A tyrosine on a loop of TsaE marks one end of the surface we are looking at. From there the site runs across nonpolar side chains on strands and short helices, bordered by acidic residues. TsaE, our target, is a tRNA threonylcarbamoyladenosine biosynthesis protein from Pseudomonadota, and its partner here is a helical minibinder of 64 residues. All structures and binding effects that follow are model predictions, not experimental findings.

Here is the target: MTVAPHTGQIVESGAPAPAEPAEPVEPIEPARHFTWRSEDDTAAFASRLAAQPQLANAFVTLHGDLGAGKTTLVRHLLRALGVQGRIKSPTYAVVEPHDAPGLAPHPLVWHFDFYRFDDPREWEDAGFRDIFANPGLKLAEWPEKAAALTPPADLAIHIEAIDDTTRTITVHAHTADGRQMLQGL

And here is the starting binder: MSEEERRKEEIREALDELDEALNEIIEILYENSEDGEFKKLYWKAIKLLIKVWLAKDKLERIGR

Folding the sequences together gives this model.
């Protein structure tokens, strides 16, 4: 029995065969920049992001110092996605789920705040891997605290406060879904 | 409301009660987390709470 008459079998441990790049390298999109001069601008940005269909299963990271506006953006985004009632931020549990009817077909949003997370060995004990293995939007504040343990973000949003009301925003996309969402912002 | 929808609501209410109870326990464990044994229990309780949240999501998808 011959499996292939042309014996183009891939052999080799001993030869320096180059590893075939199986996947094209994703092009790096230039960052997009925004200025928010009031909370209304934050809300408008959140509404545009909520309208992106790729968001329903995205991982979005939020970067910036304490008080920069990360949590304010999250509240506006959750409202734009239809979350009702009091929006509780993660305090003791590092993560908080929200039911977001505007995020069909996966109306579950996971809001992480890794600010106090400091021991990667406890990641397995906490079960966060299960969250990332399931559909739904994942939003992470202070993502650098867990960077080795999370997948790459679709979007990374950097918020810098200039004064009490003004923020400069830089948004990076790291995946095809992220690039599509970035184009719609 | 159908019999099936009523059963889902009853299960949902039970899971909500577990969620609330676990949040109360987690707060106490967090407040005592300087003690290493309380910190270990805290992370186990968070894992359990995450399982409750995933069960709530699964409940909504079953039957559809």
């Amino acid at each position: 029995m011959t499996v292939a008459p042309h014996t183009g079998q891939i052999v080799e441990s001993g030869a320096p065969a180059p590893a075939e790049p199986a996947e094209p390298v994703e092009p790096i999109e230039p960052a997009r920049h925004f200025t928010w001069r009031s909370e209304d601008d934050t809300a408008a940005f959140a509404s545009r992001l909520a309208a992106q269909p790729q968001l329903a299963n995205a991982f979005v990271t939020l970067h910036g110092d304490l008080g920069a506006g990360k949590t304010t953006l999250v509240r506006h985004l959750l409202r734009a996605l239809g979350v009702q009632g009091r929006i509780k931020s993660p305090t003791y549990a590092v993560v908080e789920p929200h039911d977001a009817p505007g995020l069909a077909p996966h109306p579950l949003v996971w809001h992480f705040d890794f600010y106090r997370f400091d021991d990667p060995r406890e990641w397995e004990d906490a079960g966060f891997r299960d969250i990332f293995a399931n559909p739904g939007l994942k939003l992470a504040e202070w993502p650098e605290k867990a960077a080795a343990l999370t997948p790459p973000a679709d979007l990374a949003i950097h918020i810098e406060a200039i004064d009490d009301t003004t923020r400069t925003i830089t948004v990076h996309a790291h995946t095809a879904d992220g690039r599509q969402m970035l184009q719609g912002l | 409301m159908s019999e099936e929808e009523r059963r889902k609501e009853e299960i949902r209410e039970a899971l909500d009660e577990l969620d609330e109870a676990l949040n109360e326990i987690i707060e106490i464990l967090y407040e005592n987390s300087e003690d290493g044994e309380f910190k270990k229990l805290y992370w186990k309780a968070i894992k359990l709470l995450i399982k409750v949240w995933l069960a709530k999501d699964k409940l909504e998808r079953i039957g559809r």

That tyrosine is the target's Tyr92, and the binder's first helix meets it with Ile26, Glu27 and Tyr30. The second helix covers the rest of the site. We compare each mutant with the reference, meaning the best design so far, beginning with the starting binder.

We start on the second helix with p.Ile46Phe, which is predicted to be deleterious. The isoleucine rests against the target's Ala93 and Ala126, while the phenylalanine keeps Ala93 and trades Ala126 for Val95 and Phe128. Elsewhere, binder Tyr42 loses its packing against Tyr92, and binder Trp53 loses Val95. The ring may be making room at its neighbours' expense.

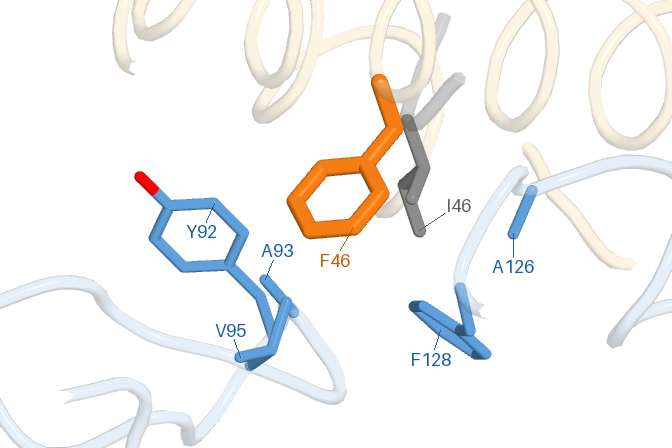
Binder mutation p.Ile46Phe, with the old side chain in gray, the new one in orange, and target residues including Ala93, Val95, Ala126 and Phe128 in blue. These views use one predicted model apiece and draw its polar contacts as dashes; a bond that most other predictions lack is treated as absent in the text.

The double mutant p.Ile46Ala + p.Leu54Phe comes out behind in the prediction. Alanine has no lasting contact with the target, whereas Phe54 retains the leucine's partners, Trp110 and Asn134, and adds Asp130 and Ile131. Lost packing at 46 is a plausible cause, although the two mutations are not separated here.

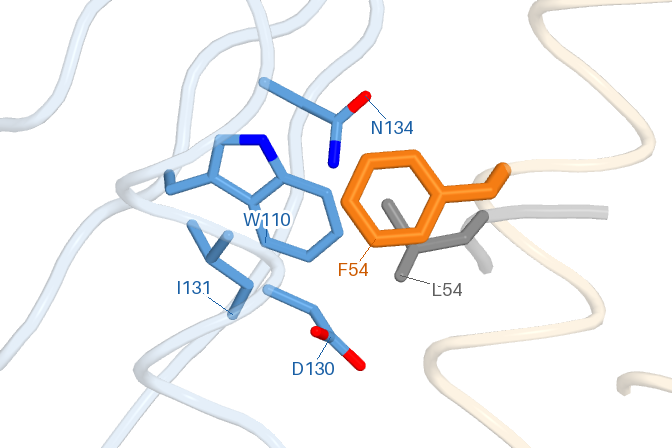
The p.Leu54Phe mutation beside target Trp110, Asp130, Ile131 and Asn134.

With p.Lys47Trp, the predicted effect is neutral. The lysine lies against target Asp125 and Ala126, and the tryptophan keeps only Ala126, while binder Lys51 gains a salt bridge to Asp130. Loss and gain may cancel, and we keep the lysine.

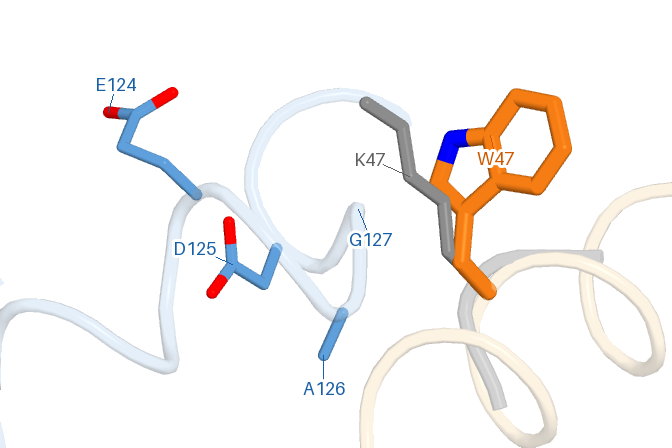
The p.Lys47Trp mutation along the target stretch from Glu124 to Gly127.

Over on the first helix, p.Ile26Phe is predicted to be deleterious. Ile26 sits against target Tyr92, but the mutant cannot be placed with confidence. We might suspect that the ring is too bulky, though we have no reliable contacts to show it.

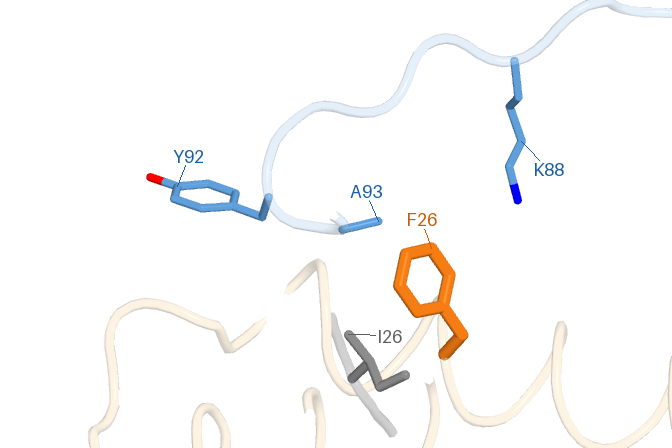
The p.Ile26Phe mutation near target Lys88, Tyr92 and Ala93.

Now take p.Lys39Arg + p.Arg61Gln, which comes out level in the prediction. Arg39 preserves the lysine's salt bridge to target Asp118 and adds one to Glu122, and binder Lys47 picks up Gly127. Position 61, previously without a stable partner, just grazes target His106. The extra bridge brings no evident benefit, perhaps because water competes for such charges, and the reference stays.

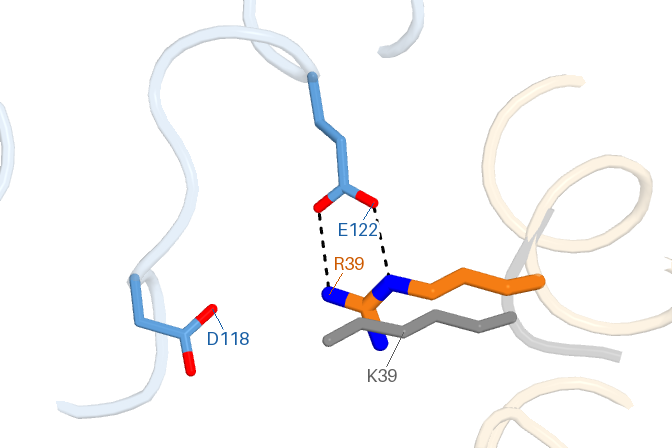
The p.Lys39Arg mutation with target Asp118 and Glu122.

The mutation p.Glu27Val is predicted to be neutral. Glutamate and valine both lean on target Tyr92, which suggests that this contact depends on side-chain carbons more than on charge. Glu27 remains.

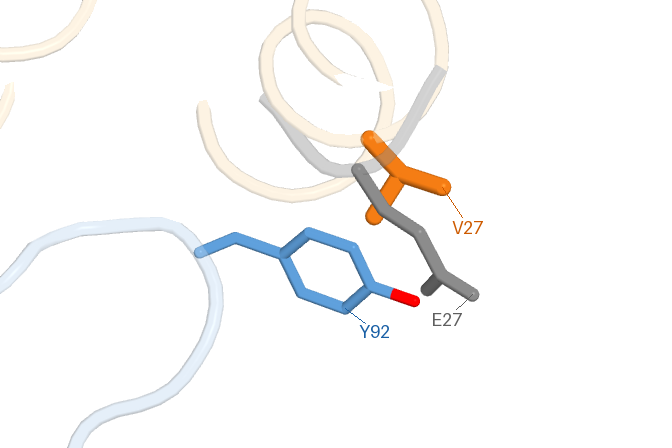
The p.Glu27Val mutation next to target Tyr92.

For p.Lys39His + p.Asp57Asn, the prediction is essentially unchanged. Histidine gives up the salt bridge and only brushes target Asp118, Asp119 and Glu122, while asparagine lies against Leu108 as the aspartate does. Neither binder charge seems essential in this reference, and neither mutation is adopted.

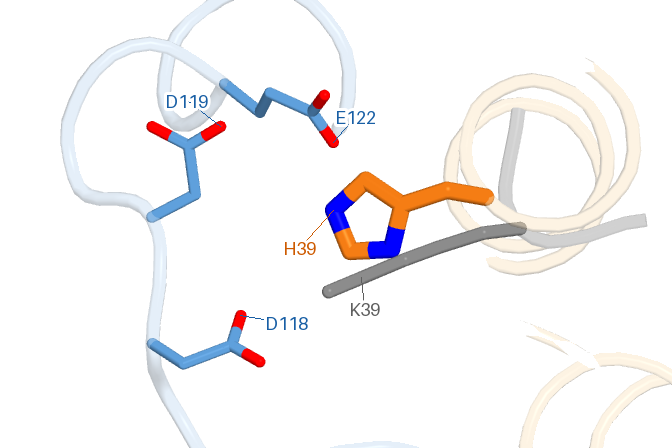
The p.Lys39His mutation with target Asp118, Asp119 and Glu122.

Two tyrosines, p.Ile50Tyr + p.Asp57Tyr, put the mutant behind in the prediction. Ile50 nestles against target Phe128 and Ile131; Tyr50 keeps Ile131 but exchanges Phe128 for Gly127. Position 57 touches Leu108 either way. I would suspect the poorer nonpolar fit at 50, without being able to exclude an effect at 57.

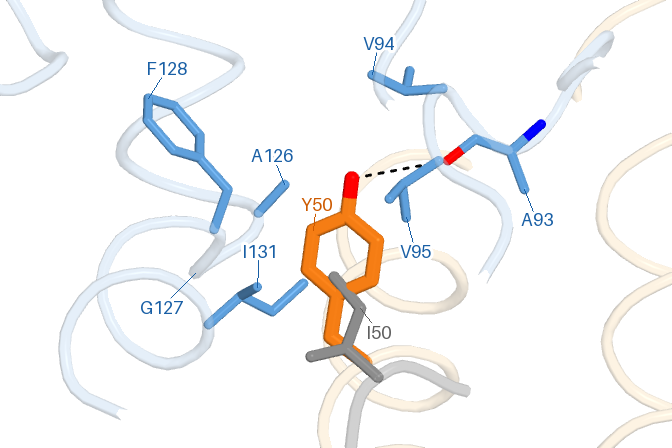
The p.Ile50Tyr mutation among target residues including Val95, Gly127, Phe128 and Ile131.

Next, p.Trp53Arg is predicted to be deleterious. The tryptophan covers Val95, Pro97 and Trp110 on the target's strands. Arginine still reaches the latter two, hydrogen bonds to the Val95 backbone and forms a salt bridge with Glu96. However, binder Ile46 loses Ala126, and binder Leu54 swaps Trp110 for Asp130. The new polar contacts apparently do not repay the lost nonpolar packing.

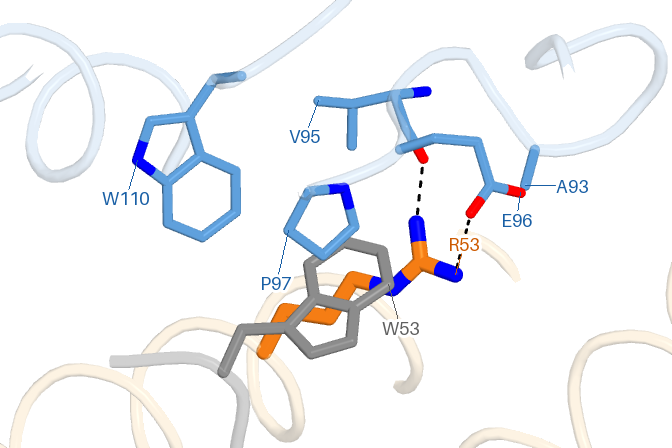
The p.Trp53Arg mutation with target Ala93, Val95, Glu96, Pro97 and Trp110.

The pair p.Ile26Phe + p.Leu54Tyr comes out behind in the prediction. The original residues touch target Tyr92 and the Trp110 region respectively, but the mutant's placement is too uncertain to give new contacts. Since Phe26 is already unfavorable alone, we learn little about Tyr54.

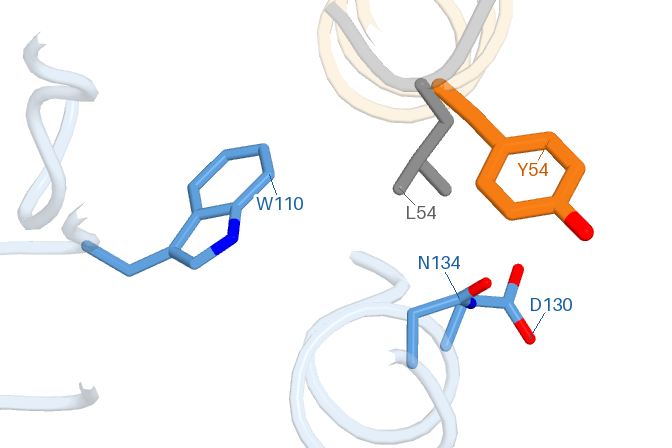
The p.Leu54Tyr mutation, overlaid on the reference pose, with target Trp110, Asp130 and Asn134.

Back at position 53, p.Trp53Tyr is predicted to be beneficial and gives us a new reference. The smaller ring keeps target Val95, Pro97 and Trp110. Further away, binder Ile26 gains Ala93, Tyr30 gains Arg116 and Trp43 gains Asp119, although Tyr42 loses its packing with Tyr92 and Ile46 loses Ala126. One reading is that tyrosine preserves the aromatic cover while letting the whole binder settle differently.

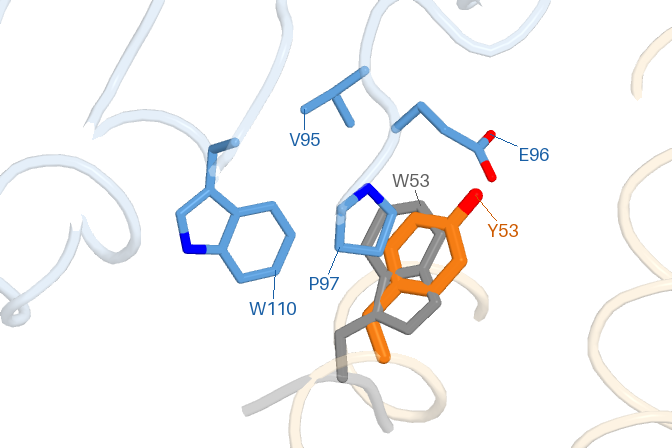
The p.Trp53Tyr mutation with target Val95, Glu96, Pro97 and Trp110.

On that background, p.Glu4Leu + p.Leu54Phe comes out ahead in the prediction, and we carry both forward. Position 4 has no persistent target contact before or after. Leu54 in this reference rests only on target Trp110, and phenylalanine extends to Asp130 and Ile131, while binder Lys47 loses a salt bridge to Asp125. The broader packing is the likelier explanation, but Leu4 could contribute through the binder's own helix. This also strengthens our suspicion of Ala46 in the earlier pairing with Phe54.

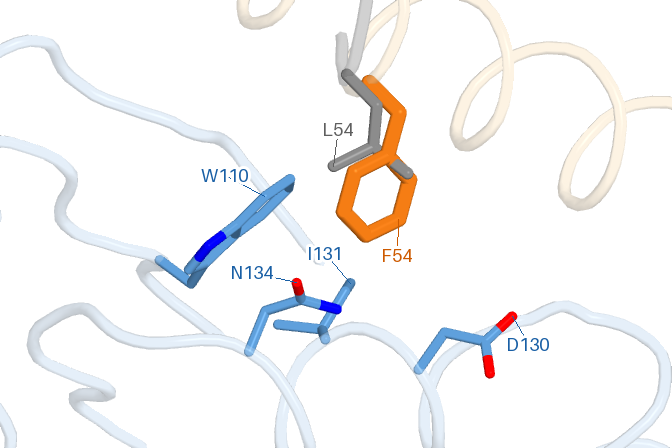
The p.Leu54Phe mutation with target Trp110, Asp130, Ile131 and Asn134.

For p.Tyr42Trp, the predicted effect is deleterious. Both residues hydrogen bond to the backbone of target Tyr92. Binder Trp43 gains a hydrogen bond to Glu122 and loses Asp119, and binder Ile50 loses Gly127. The larger ring may shift the helix, but these contacts do not clearly explain the result.

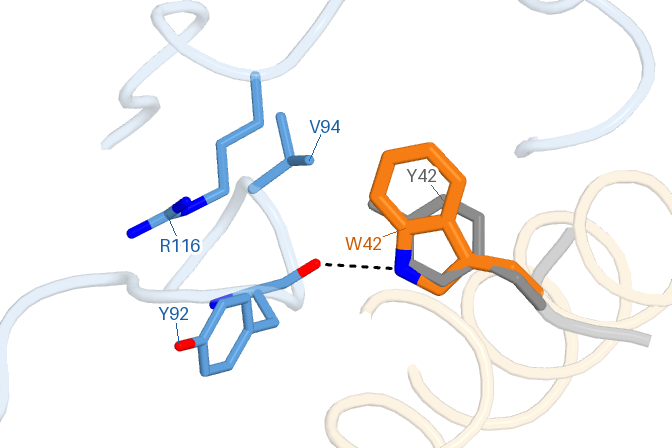
The p.Tyr42Trp mutation near target Tyr92, Val94 and Arg116.

The mutant p.Tyr53Leu + p.Arg61Tyr falls behind in the prediction. In the current reference, Tyr53 supplements its packing with hydrogen bonds to target Glu96 and the Val95 backbone. Leucine retains only Pro97 and Trp110, and binder Ile50 also loses Val95. Position 61 skims target Pro107 in both designs, so the cost probably lies in removing the ring and hydroxyl at 53.

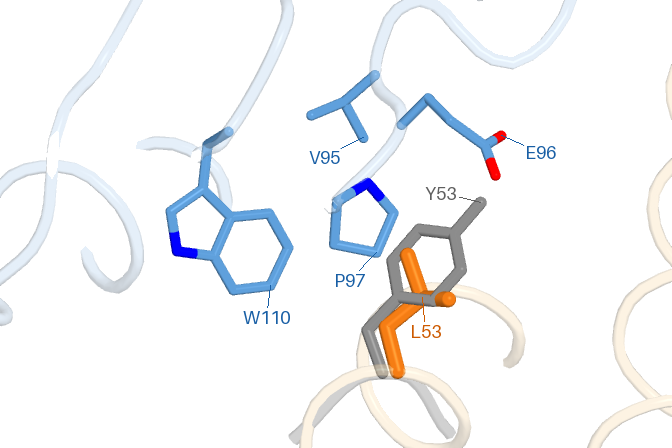
The p.Tyr53Leu mutation beside target Val95, Glu96, Pro97 and Trp110.

Then p.Trp43Ile + p.Lys56Gln is predicted to be beneficial, and this mutant becomes the reference. Trp43 spreads over target Phe117, Asp119, Glu122, Ala126 and Phe128. Isoleucine keeps Glu122 and Ala126 and meets a new partner, Trp123. Binder Tyr42 and Ile46 now reach Trp123 too, and Lys39 adds a salt bridge to Glu122. The smaller side chain may leave room for the target's own tryptophan to join the interface. Position 56 makes no regular target contact in either form, though we cannot rule out its contribution.

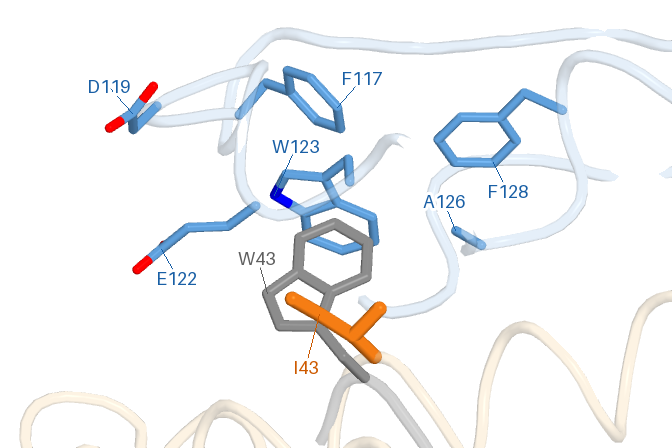
The p.Trp43Ile mutation among target Phe117, Asp119, Glu122, Trp123, Ala126 and Phe128.

With p.Lys39Tyr + p.Tyr42Phe, the mutant comes out far behind in the prediction. Tyr39 touches target Glu122 and hydrogen bonds to Trp123, but the salt bridges to Asp118 and Glu122 are gone. Phe42 lies against Tyr92 and Trp123, with no hydroxyl to bond to the Tyr92 backbone, and binder Ile43 loses Ala126. The earlier tolerance of His39 points toward the missing hydroxyl, but that comparison uses a different reference, so either mutation or both could be responsible.

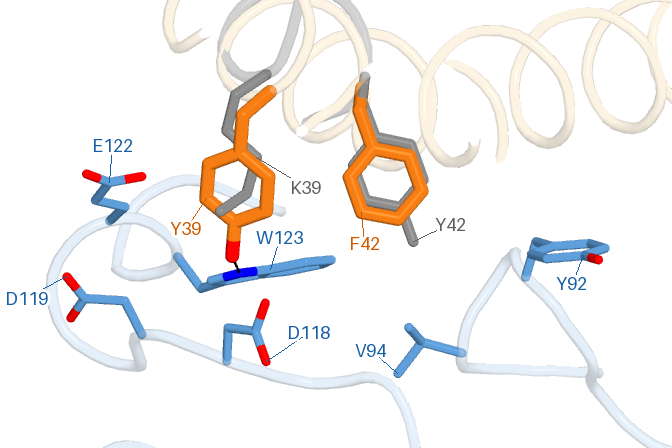
The p.Lys39Tyr + p.Tyr42Phe mutations with target residues including Tyr92, Asp118, Glu122 and Trp123.

Our best design therefore carries p.Glu4Leu + p.Trp43Ile + p.Trp53Tyr + p.Leu54Phe + p.Lys56Gln. It comes out far ahead of the starting binder in the prediction, with a confidently modelled interface.

Here is its sequence: MSELERRKEEIREALDELDEALNEIIEILYENSEDGEFKKLYIKAIKLLIKVYFAQDKLERIGR

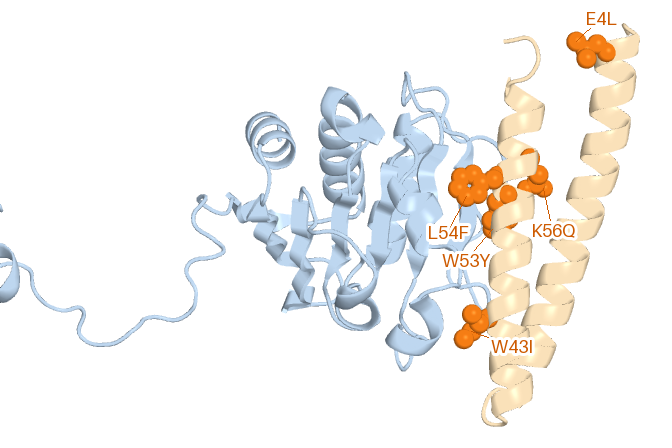
The whole final complex, with the target in pale blue, the binder in pale orange and the side chains that differ from the start as orange spheres.

So what does TsaE want from a binder? The predictions favor a nonpolar face on the second helix, with side chains sized to their positions. Isoleucines at 43, 46 and 50 together meet target Ala93, Val95, Trp123, Ala126, Phe128 and Ile131. Aromatic residues suit the area around target Trp110: tyrosine is preferred at 53, and phenylalanine appears to suit 54. The gains with Ile43 and Phe54 are each seen only alongside another mutation.

Around target Tyr92, the predictions favor keeping binder Ile26 and Tyr42, with the latter's hydrogen bond to the target backbone. Lysine at 39 complements the acidic Asp118 and Glu122, while positions 27, 47 and 57 tolerate some change. They argue against phenylalanine at 26 or 46, tryptophan at 42 and arginine at 53. On the less direct evidence of paired mutations, they also discourage alanine at 46, tyrosine at 50, leucine at 53 and, most strongly, giving up the charge at 39 together with the hydroxyl at 42.